# Side-chain replacements in a nanobody against Thermotoga maritima glucokinase

The target was glucokinase from Thermotoga maritima, an enzyme that phosphorylates glucose. The site comprised helices rich in charged residues and an adjoining loop.

Target sequence: MPKLKLIGVDLGGTTFSVGLVSEDGKILKKVTRDTLVENGKEDVIRRIAETILEVSDGEEAPYVGIGSPGSIDRENGIVRFSPNFPDWHNVPLTDELAKRTGKKVFLENDANAFVLGEKWFGAGRGHDHIVALTLGTGIGGGVVTHGYLLTGRDGIGAELGHVVVEPNGPMCNCGTRGCLEAVASATAIRRFLREGYKKYHSSLVYKLAGSPEKADAKHLFDAARQGDRFALMIRDRVVDALARAVAGYIHIFNPEIVIIGGGISRAGEILFGPLREKVVDYIMPSFVGTYEVVASPLVEDAGILGAASIIKERIGG

Starting nanobody: EVQLVESGGGLVQPGGSLRLSCAASDFLFHWYDMYWVRQAPGKGLEWVSNISLDSGYTEYPDSVKGRFTISRDNAKNTLYLQMNSLRPEDTAVYYCARDEEDEETDSQTFDVRGQGTLVTVSS

This is the structural model for those sequences.
Amino acid sequence: MPKLKLIGVDLGGTTFSVGLVSEDGKILKKVTRDTLVENGKEDVIRRIAETILEVSDGEEAPYVGIGSPGSIDRENGIVRFSPNFPDWHNVPLTDELAKRTGKKVFLENDANAFVLGEKWFGAGRGHDHIVALTLGTGIGGGVVTHGYLLTGRDGIGAELGHVVVEPNGPMCNCGTRGCLEAVASATAIRRFLREGYKKYHSSLVYKLAGSPEKADAKHLFDAARQGDRFALMIRDRVVDALARAVAGYIHIFNPEIVIIGGGISRAGEILFGPLREKVVDYIMPSFVGTYEVVASPLVEDAGILGAASIIKERIGG
Amino acid sequence: EVQLVESGGGLVQPGGSLRLSCAASDFLFHWYDMYWVRQAPGKGLEWVSNISLDSGYTEYPDSVKGRFTISRDNAKNTLYLQMNSLRPEDTAVYYCARDEEDEETDSQTFDVRGQGTLVTVSS
């Protein structure tokens, strides 16, 4: 029998991507489109469906997994609401896509899809106890425990980016202060760099970026590798925030592996070395040696692979 | 809430010295740049000095440069201002402030939390 192909949909507020994925996680075809949220939900759904049919033309691909930002009802395939889609209220996304594509569609939150992608295709393979973070514009998280996705009572559990790591710290978009996301996200790093320019304008970060408006995490970590004092100050704050959060996850979930993805994770050992050391400072001695902290191997395809993995999770395989 | 408590002010003759302290609590002091600002009678807030979280960068306006030295002890959550060669124009209430640039549209807006400490330079 030919192996079935998987369709993964990575839905975002600015763009969406649809991928045709082999059972072992190879992306065979990928199409990215502007989401065009301003055109209304019917147009968005129509264009996703058209792209699904384009990507799967001529293939045995009866299933679609879709990762969506926001609050979701995974049992009924409904997007309850999302900050990325202000007009979306209880949108029956899976039913609407099934009608237009003739395929069976599964829905999951995008951060949960990320940990499923790690479980089925990434560093989480062979593990039943996984914590995963994605460090991007925001910080998403997901947890697998006893081999199953942790969803909580109302399906909204594992908001790992919103644990408080700095009392009375930076304002978070969630309305509180000192969340991990407010200190360690790409957005937080860009904010620290913009705000620091008037005091630290001689930093290598700004020379590498060309201006404070263009300075981002890549420039930060490149400068930190070269010993730039300001870059190391920000790197150390990010590391401390991550270590405090990760120590909490270790104590709560007793994971085999903590996987960190997103653009910031491409920093490599300038981030992960100090992070692994600092985590030890915040954990009970009984947890030393029980976990690993690693970068996600999925890189820029994590969204599509995470979405495709929803299929494997729901149908067993 | 962020708490900042200033102390060490007093009456001193021109040419004298004082050392101000600022005790910080309820935030992670070592992750924040800190400022001293002052308010002379009938005037607005004036920047006096700032220091980076690791003490590696300090800055002073020309009016106090060479006379004032900012320092911090992160283990004690305390900010200091050593004021030497004091002049009558240094008379003011002195406040410390945490860097709140992520909260402000203007970097010169200071979040003064404490009562301050009065410095009077007079014969």
């Amino acid at each position: 029998m030919p192996k079935l192909k998987l369709i993964g949909v990575d839905l975002g507020g600015t763009t969406f991507s649809v991928g045709l994925v082999s059972e072992d996680g190879k992306i065979l075809k990928k199409v990215t489109r502007d989401t065009l949220v301003e055109n209304g939900k019917e147009d968005v759904i129509r264009r996703i469906a058209e792209t699904i049919l384009e990507v799967s033309d001529g293939e045995e691909a009866p299933y679609v997994g879709i990762g969506s930002p926001g609050s979701i009802d995974r049992e009924n395939g409904i997007v309850r609401f999302s900050p990325n889609f202000p007009d979306w209220h209880n949108v029956p996304l899976t039913d609407e896509l099934a009608k237009r594509t003739g395929k069976k569609v599964f829905l999951e939150n995008d951060a949960n899809a990320f940990v499923l992608g790690e479980k089925w295709f990434g560093a989480g393979r062979g593990h039943d106890h996984i914590v995963a973070l994605t460090l991007g514009t925001g910080i998403g998280g997901g947890v697998v425990t006893h081999g199953y996705l942790l969803t909580g009572r109302d399906g909204i559990g594992a908001e790992l980016g919103h644990v408080v790591v700095e009392p009375n710290g930076p304002m978070c978009n969630c309305g509180t202060r000192g969340c991990l996301e407010a200190v360690a996200s790409a957005t937080a790093i860009r904010r620290f760099l913009r705000e620091g320019y008037k005091k630290y304008h001689s930093s290598l970060v700004y020379k590498l970026a060309g201006s404070p408006e263009k300075a981002d995490a890549k420039h930060l970590f490149d400068a930190a590798r070269q010993g730039d004092r300001f870059a190391l100050m920000i790197r150390d704050r990010v590391v401390d925030a991550l270590a405090r959060a990760v120590a909490g996850y270790i104590h709560i979930f007793n994971p085999e592996i903590v996987i960190i993805g997103g653009g910031i994770s491409r920093a490599g050992e300038i981030l992960f070395g100090p992070l692994r050391e600092k985590v030890v400072d915040y954990i009970m001695p009984s947890f030393v040696g029980t976990y690993e902290v690693v970068a996600s191997p999925l890189v820029e395809d994590a969204g599509i692979l995470g979405a495709a993995s929803i299929i494997k999770e729901r149908i067993g395989g | 809430e962020v708490q900042l408590v200033e102390s060490g002010g007093g009456l001193v003759q021109p040419g004298g010295s004082l050392r101000l302290s600022c005790a910080a609590s309820d935030f992670l002091f070592h992750w924040y740049d800190m400022y001293w600002v002052r308010q002379a009678p009938g005037k607005g807030l004036e920047w006096v000095s700032n220091i980076s979280l690791d003490s590696g960068y300090t800055e002073y306006p020309d009016s106090v440069k060479g006379r004032f030295t900012i320092s911090r002890d992160n283990a004690k959550n305390t900010l200091y201002l050593q004021m030497n060669s004091l002049r009558p124009e240094d008379t003011a209430v002195y406040y410390c402030a945490r860097d709140e640039e992520d909260e402000e549209t203007d970097s010169q807006t200071f979040d003064v939390r404490g009562q301050g400490t009065l410095v009077t330079v007079s014969s």

All structures and outcomes here were computed from models of the interface, not measured. Numbering runs sequentially along each chain, without an antibody scheme. Each candidate was compared with the incumbent, the best binder so far.

## p.Asn50Gln and p.Glu103Gln

Given p.Asn50Gln and p.Glu103Gln, the binder was predicted to bind far worse. Its Asn50 in CDR2 had only grazed target Lys199, as had its Glu103 in CDR3 with target Met171. The candidate could not be placed reliably. Those faint contacts did not explain the loss, and neither replacement could be blamed alone.

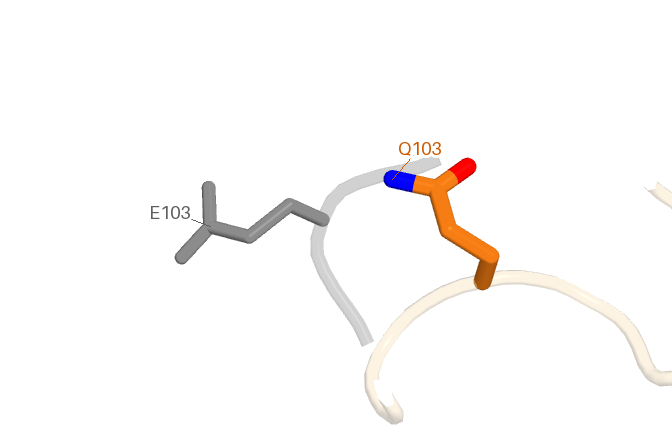
The p.Glu103Gln replacement, with the old binder overlaid on the new pose, the old side chain gray and the new orange; target residues, elsewhere blue, were too distant to draw. The close-ups each come from a single predicted structure, whose polar contacts are dashed; a bond that most other predictions lack is treated as absent in the text.

## p.Asp54Glu

Entry note: the p.Asp54Glu variant was predicted to bind far less tightly than the incumbent. Binder Asp54 in CDR2 had formed a salt bridge with target Arg229 and rested against target Met233. With glutamate, no dependable pose emerged. Since the charge was unchanged, the extra methylene probably spoiled a close fit.

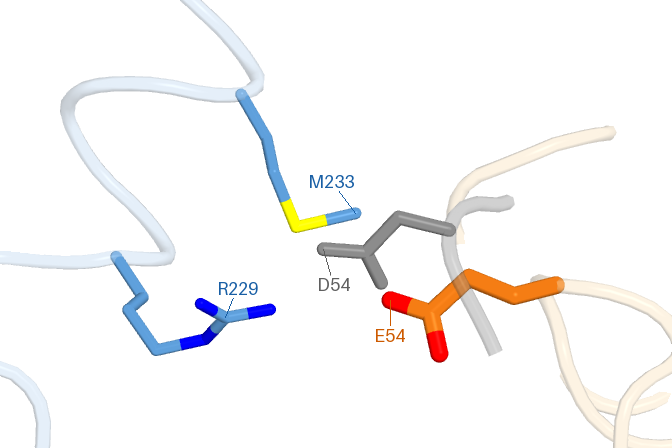
The p.Asp54Glu replacement with target Arg229 and Met233.

## p.Trp31Gln and p.Tyr32Asn

Summary line: p.Trp31Gln with p.Tyr32Asn, and predicted binding. Direction: steeply downward. In the binder's CDR1, Trp31 had lain against target Asp236, Arg237 and Asp240, while Tyr32 hydrogen-bonded to target Glu166 and Arg237. The new complex was uncertain. The smaller amides plausibly lacked the rings' surface and reach, though their effects were not separated.

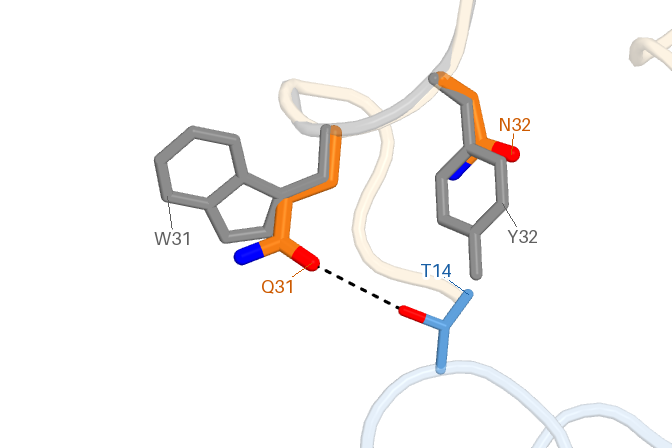
The p.Trp31Gln and p.Tyr32Asn replacements with target Thr14, the old binder overlaid on the new pose.

## p.Tyr35Glu and p.Asn50Trp

With p.Tyr35Glu and p.Asn50Trp, the binder was expected to bind about as well as before. Both original residues had brushed target Lys199. Binder Glu35 in CDR1 made no lasting contact, whereas Trp50 settled against target Lys199 and Tyr200.

Target Lys199 lost its salt bridges to binder Asp33 and Asp99 but gained one to binder Glu59. Binder Tyr57 and Glu101 also picked up packing against target Arg229 and Phe192, respectively. Gains and losses apparently cancelled, and the starting design remained the incumbent.

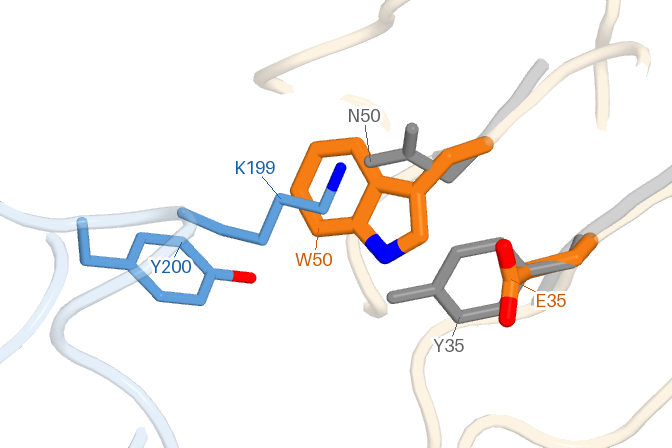
The p.Tyr35Glu and p.Asn50Trp replacements with target Lys199 and Tyr200.

## p.Asn50Glu and p.Glu101Tyr

Entry note: the variant with p.Asn50Glu and p.Glu101Tyr was modelled as binding more tightly than the incumbent. Binder Glu50 turned a marginal contact with target Lys199 into a salt bridge. In CDR3, Tyr101 kept the packing against target Glu195 and added a hydrogen bond to target Arg194. Pairing an acid with lysine may have helped, as may removing one from beside a glutamate. Both replacements were carried forward.

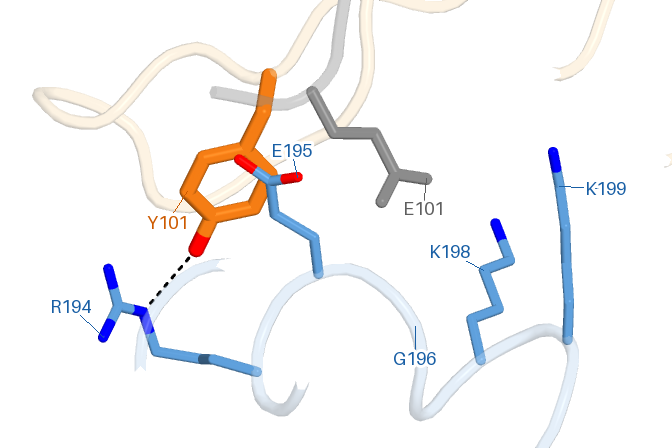
The p.Glu101Tyr replacement with target Arg194, Glu195, Lys198 and Lys199.

## p.His30Gln and p.Tyr32Asp

Summary line: p.His30Gln with p.Tyr32Asp, and computed binding. Direction: sharply downward. Binder His30 in CDR1 had no stable partner, while Tyr32 had hydrogen-bonded to target Glu166 and Arg237. The candidate found no convincing pose. Losing tyrosine seemed the likelier cause, since aspartate is shorter and could repel target Glu166, but that replacement was never tested alone.

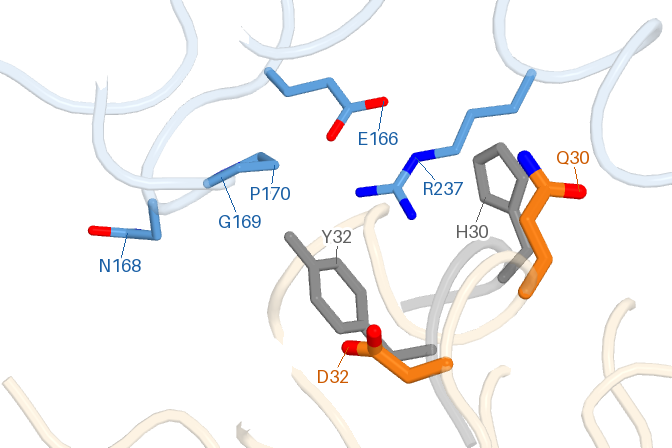
The p.His30Gln and p.Tyr32Asp replacements with target Glu166, Asn168, Gly169, Pro170 and Arg237.

## p.Trp31Glu

Given p.Trp31Glu, the binder was expected to bind far worse. Its Trp31 had covered target Asp236, Arg237 and Asp240, with a backbone hydrogen bond to that arginine. Glutamate left the binder without a reliable placement, probably because it removed a broad ring and brought negative charge toward the aspartates.

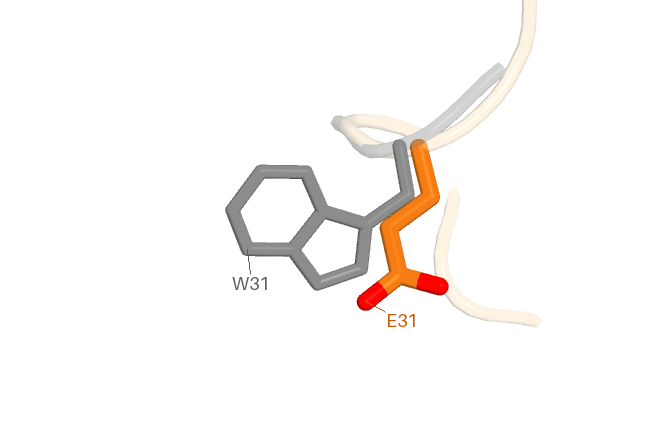
The p.Trp31Glu replacement, with the old binder overlaid on the new pose and no target residue near enough to draw.

## p.Asp26Ser and p.His30Arg

Entry note: the variant with p.Asp26Ser and p.His30Arg was predicted to bind more tightly than the incumbent. In CDR1, Ser26 preserved the backbone hydrogen bond to target Asn168. Binder position 30, previously without a steady contact, now put arginine near the like charge of target Lys278, which did not explain the gain. Binder Leu28 newly packed against target Arg244, so the loop may have settled more favorably. Both replacements were kept, with neither individually credited.

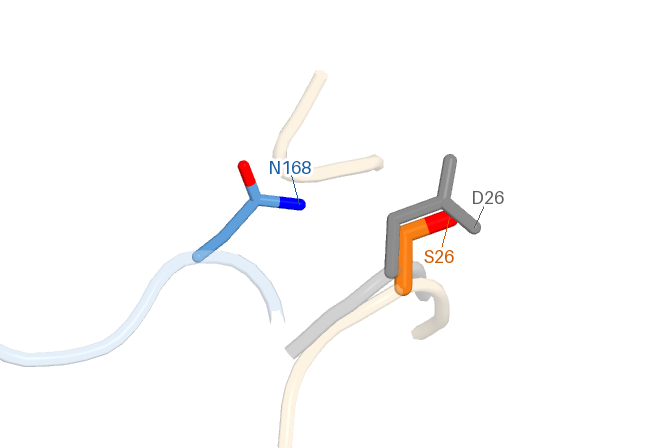
The p.Asp26Ser replacement with target Asn168.

## p.Ser107Tyr

Summary line: p.Ser107Tyr and predicted binding. Direction: essentially none. At this CDR3 position, tyrosine only skimmed target Lys198, as serine had, and binder Glu50 lost its packing against target Lys199. The added bulk apparently found little use, and the incumbent stood.

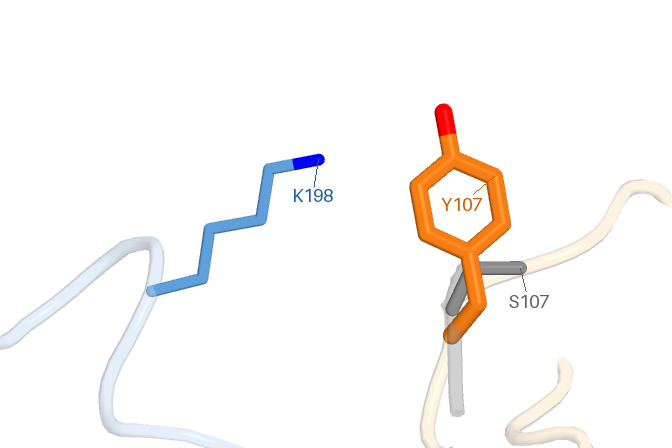
The p.Ser107Tyr replacement with target Lys198.

## p.Glu50Gln

With p.Glu50Gln, the binder was predicted to bind much as before. The salt bridge to target Lys199 faded to a slight touch. Meanwhile, binder Trp31 gained a hydrogen bond to target Asp240, and binder Tyr57 leaned on target Tyr200 and Arg229. Either these contacts compensated or the bridge had contributed little. The incumbent kept Glu50.

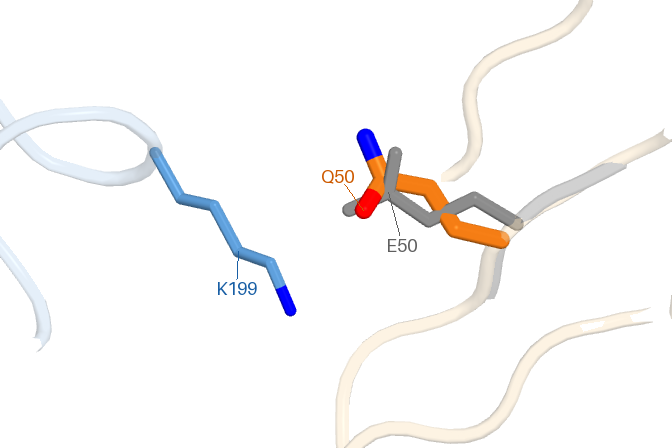
The p.Glu50Gln replacement with target Lys199.

## p.Ser107Asp

Entry note: the p.Ser107Asp variant was computed to bind more tightly than the incumbent. Where serine had scarcely reached target Lys198, aspartate formed a salt bridge. Binder Trp31 also gained a hydrogen bond to target Asp240, while binder Glu50 lost packing against target Lys199. Because tyrosine had made little difference here, complementary charge seemed more useful than size. The replacement was carried forward.

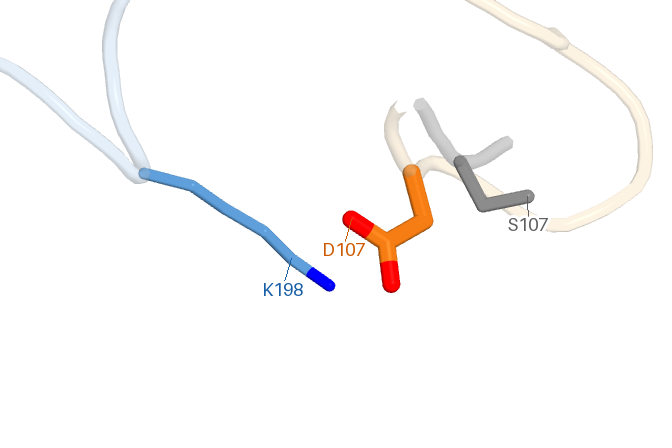
The p.Ser107Asp replacement with target Lys198.

## p.Tyr101His

Summary line: p.Tyr101His and modelled binding. Direction: roughly level. Histidine kept the packing against target Glu195 and added a hydrogen bond to its backbone, while binder Gln108 lost one there. Among other shifts, binder Asp106 gained a salt bridge to target Arg194, and binder Asp99 lost its bridge to target Lys199. Either ring appeared adequate, and the incumbent retained tyrosine.

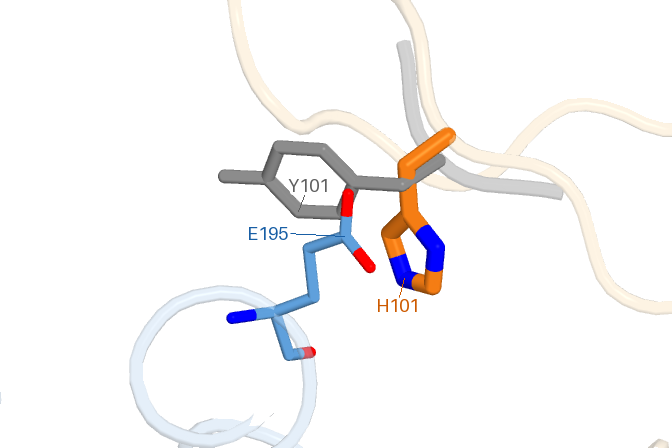
The p.Tyr101His replacement with target Glu195.

## p.Phe27Leu

Given p.Phe27Leu, the binder was predicted to bind far worse. Its Phe27 in CDR1 had only glanced off target Pro167 and Asn168, yet leucine yielded no trustworthy pose. Direct contacts did not account for this. The ring may have supported the loop shape that presented binder Trp31 and Tyr32.

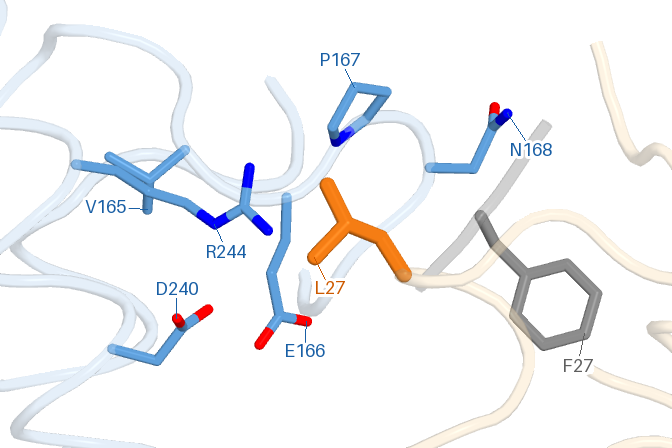
The p.Phe27Leu replacement with target Val165 through Asn168, Asp240 and Arg244.

## p.Ser26Leu and p.Leu53Val

Entry note: the variant with p.Ser26Leu and p.Leu53Val was expected to bind about as tightly as the incumbent. Binder Leu26 kept the backbone hydrogen bond to target Asn168, which needed no particular side chain. In CDR2, the smaller but still hydrophobic Val53 continued to meet target Met233. Added packing around target Lys199 and Tyr200 may have offset the loss of binder Asp99's salt bridge. Neither replacement was kept.

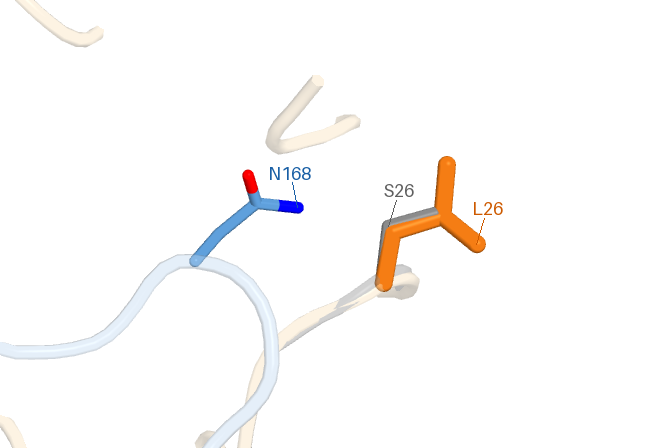
The p.Ser26Leu replacement with target Asn168.

## The resulting design

The best design carried p.Asp26Ser, p.His30Arg, p.Asn50Glu, p.Glu101Tyr and p.Ser107Asp. It was predicted to bind far better than the start, with a confidently modelled interface.

Final nanobody: EVQLVESGGGLVQPGGSLRLSCAASSFLFRWYDMYWVRQAPGKGLEWVSEISLDSGYTEYPDSVKGRFTISRDNAKNTLYLQMNSLRPEDTAVYYCARDEYDEETDDQTFDVRGQGTLVTVSS

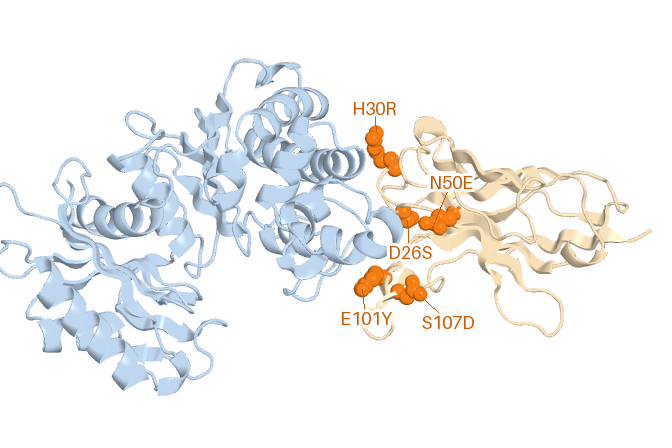
The whole final complex, with the target pale blue, the binder pale orange and side chains differing from the start as orange spheres.

## What the predictions favored

The predictions favored an aromatic CDR1: Trp31 against target Asp236, Arg237 and Asp240, Phe27 perhaps as support, and probably Tyr32 bonded to target Glu166 and Arg237. They also favored acids facing the target's basic residues, notably binder Asp54 at target Arg229 and binder Asp107 at target Lys198. Binder Asp33, Glu50 and Asp99 surrounded target Lys199, although position 50 also accepted glutamine in one background. Binder position 101 took tyrosine or histidine, and positions 26 and 53 tolerated a joint change.

The binder changes to avoid were exchanging the rings at positions 27, 31 and 32 for smaller side chains, lengthening Asp54 and, less certainly, neutralizing Glu103, which paired with target Arg194 in the final model.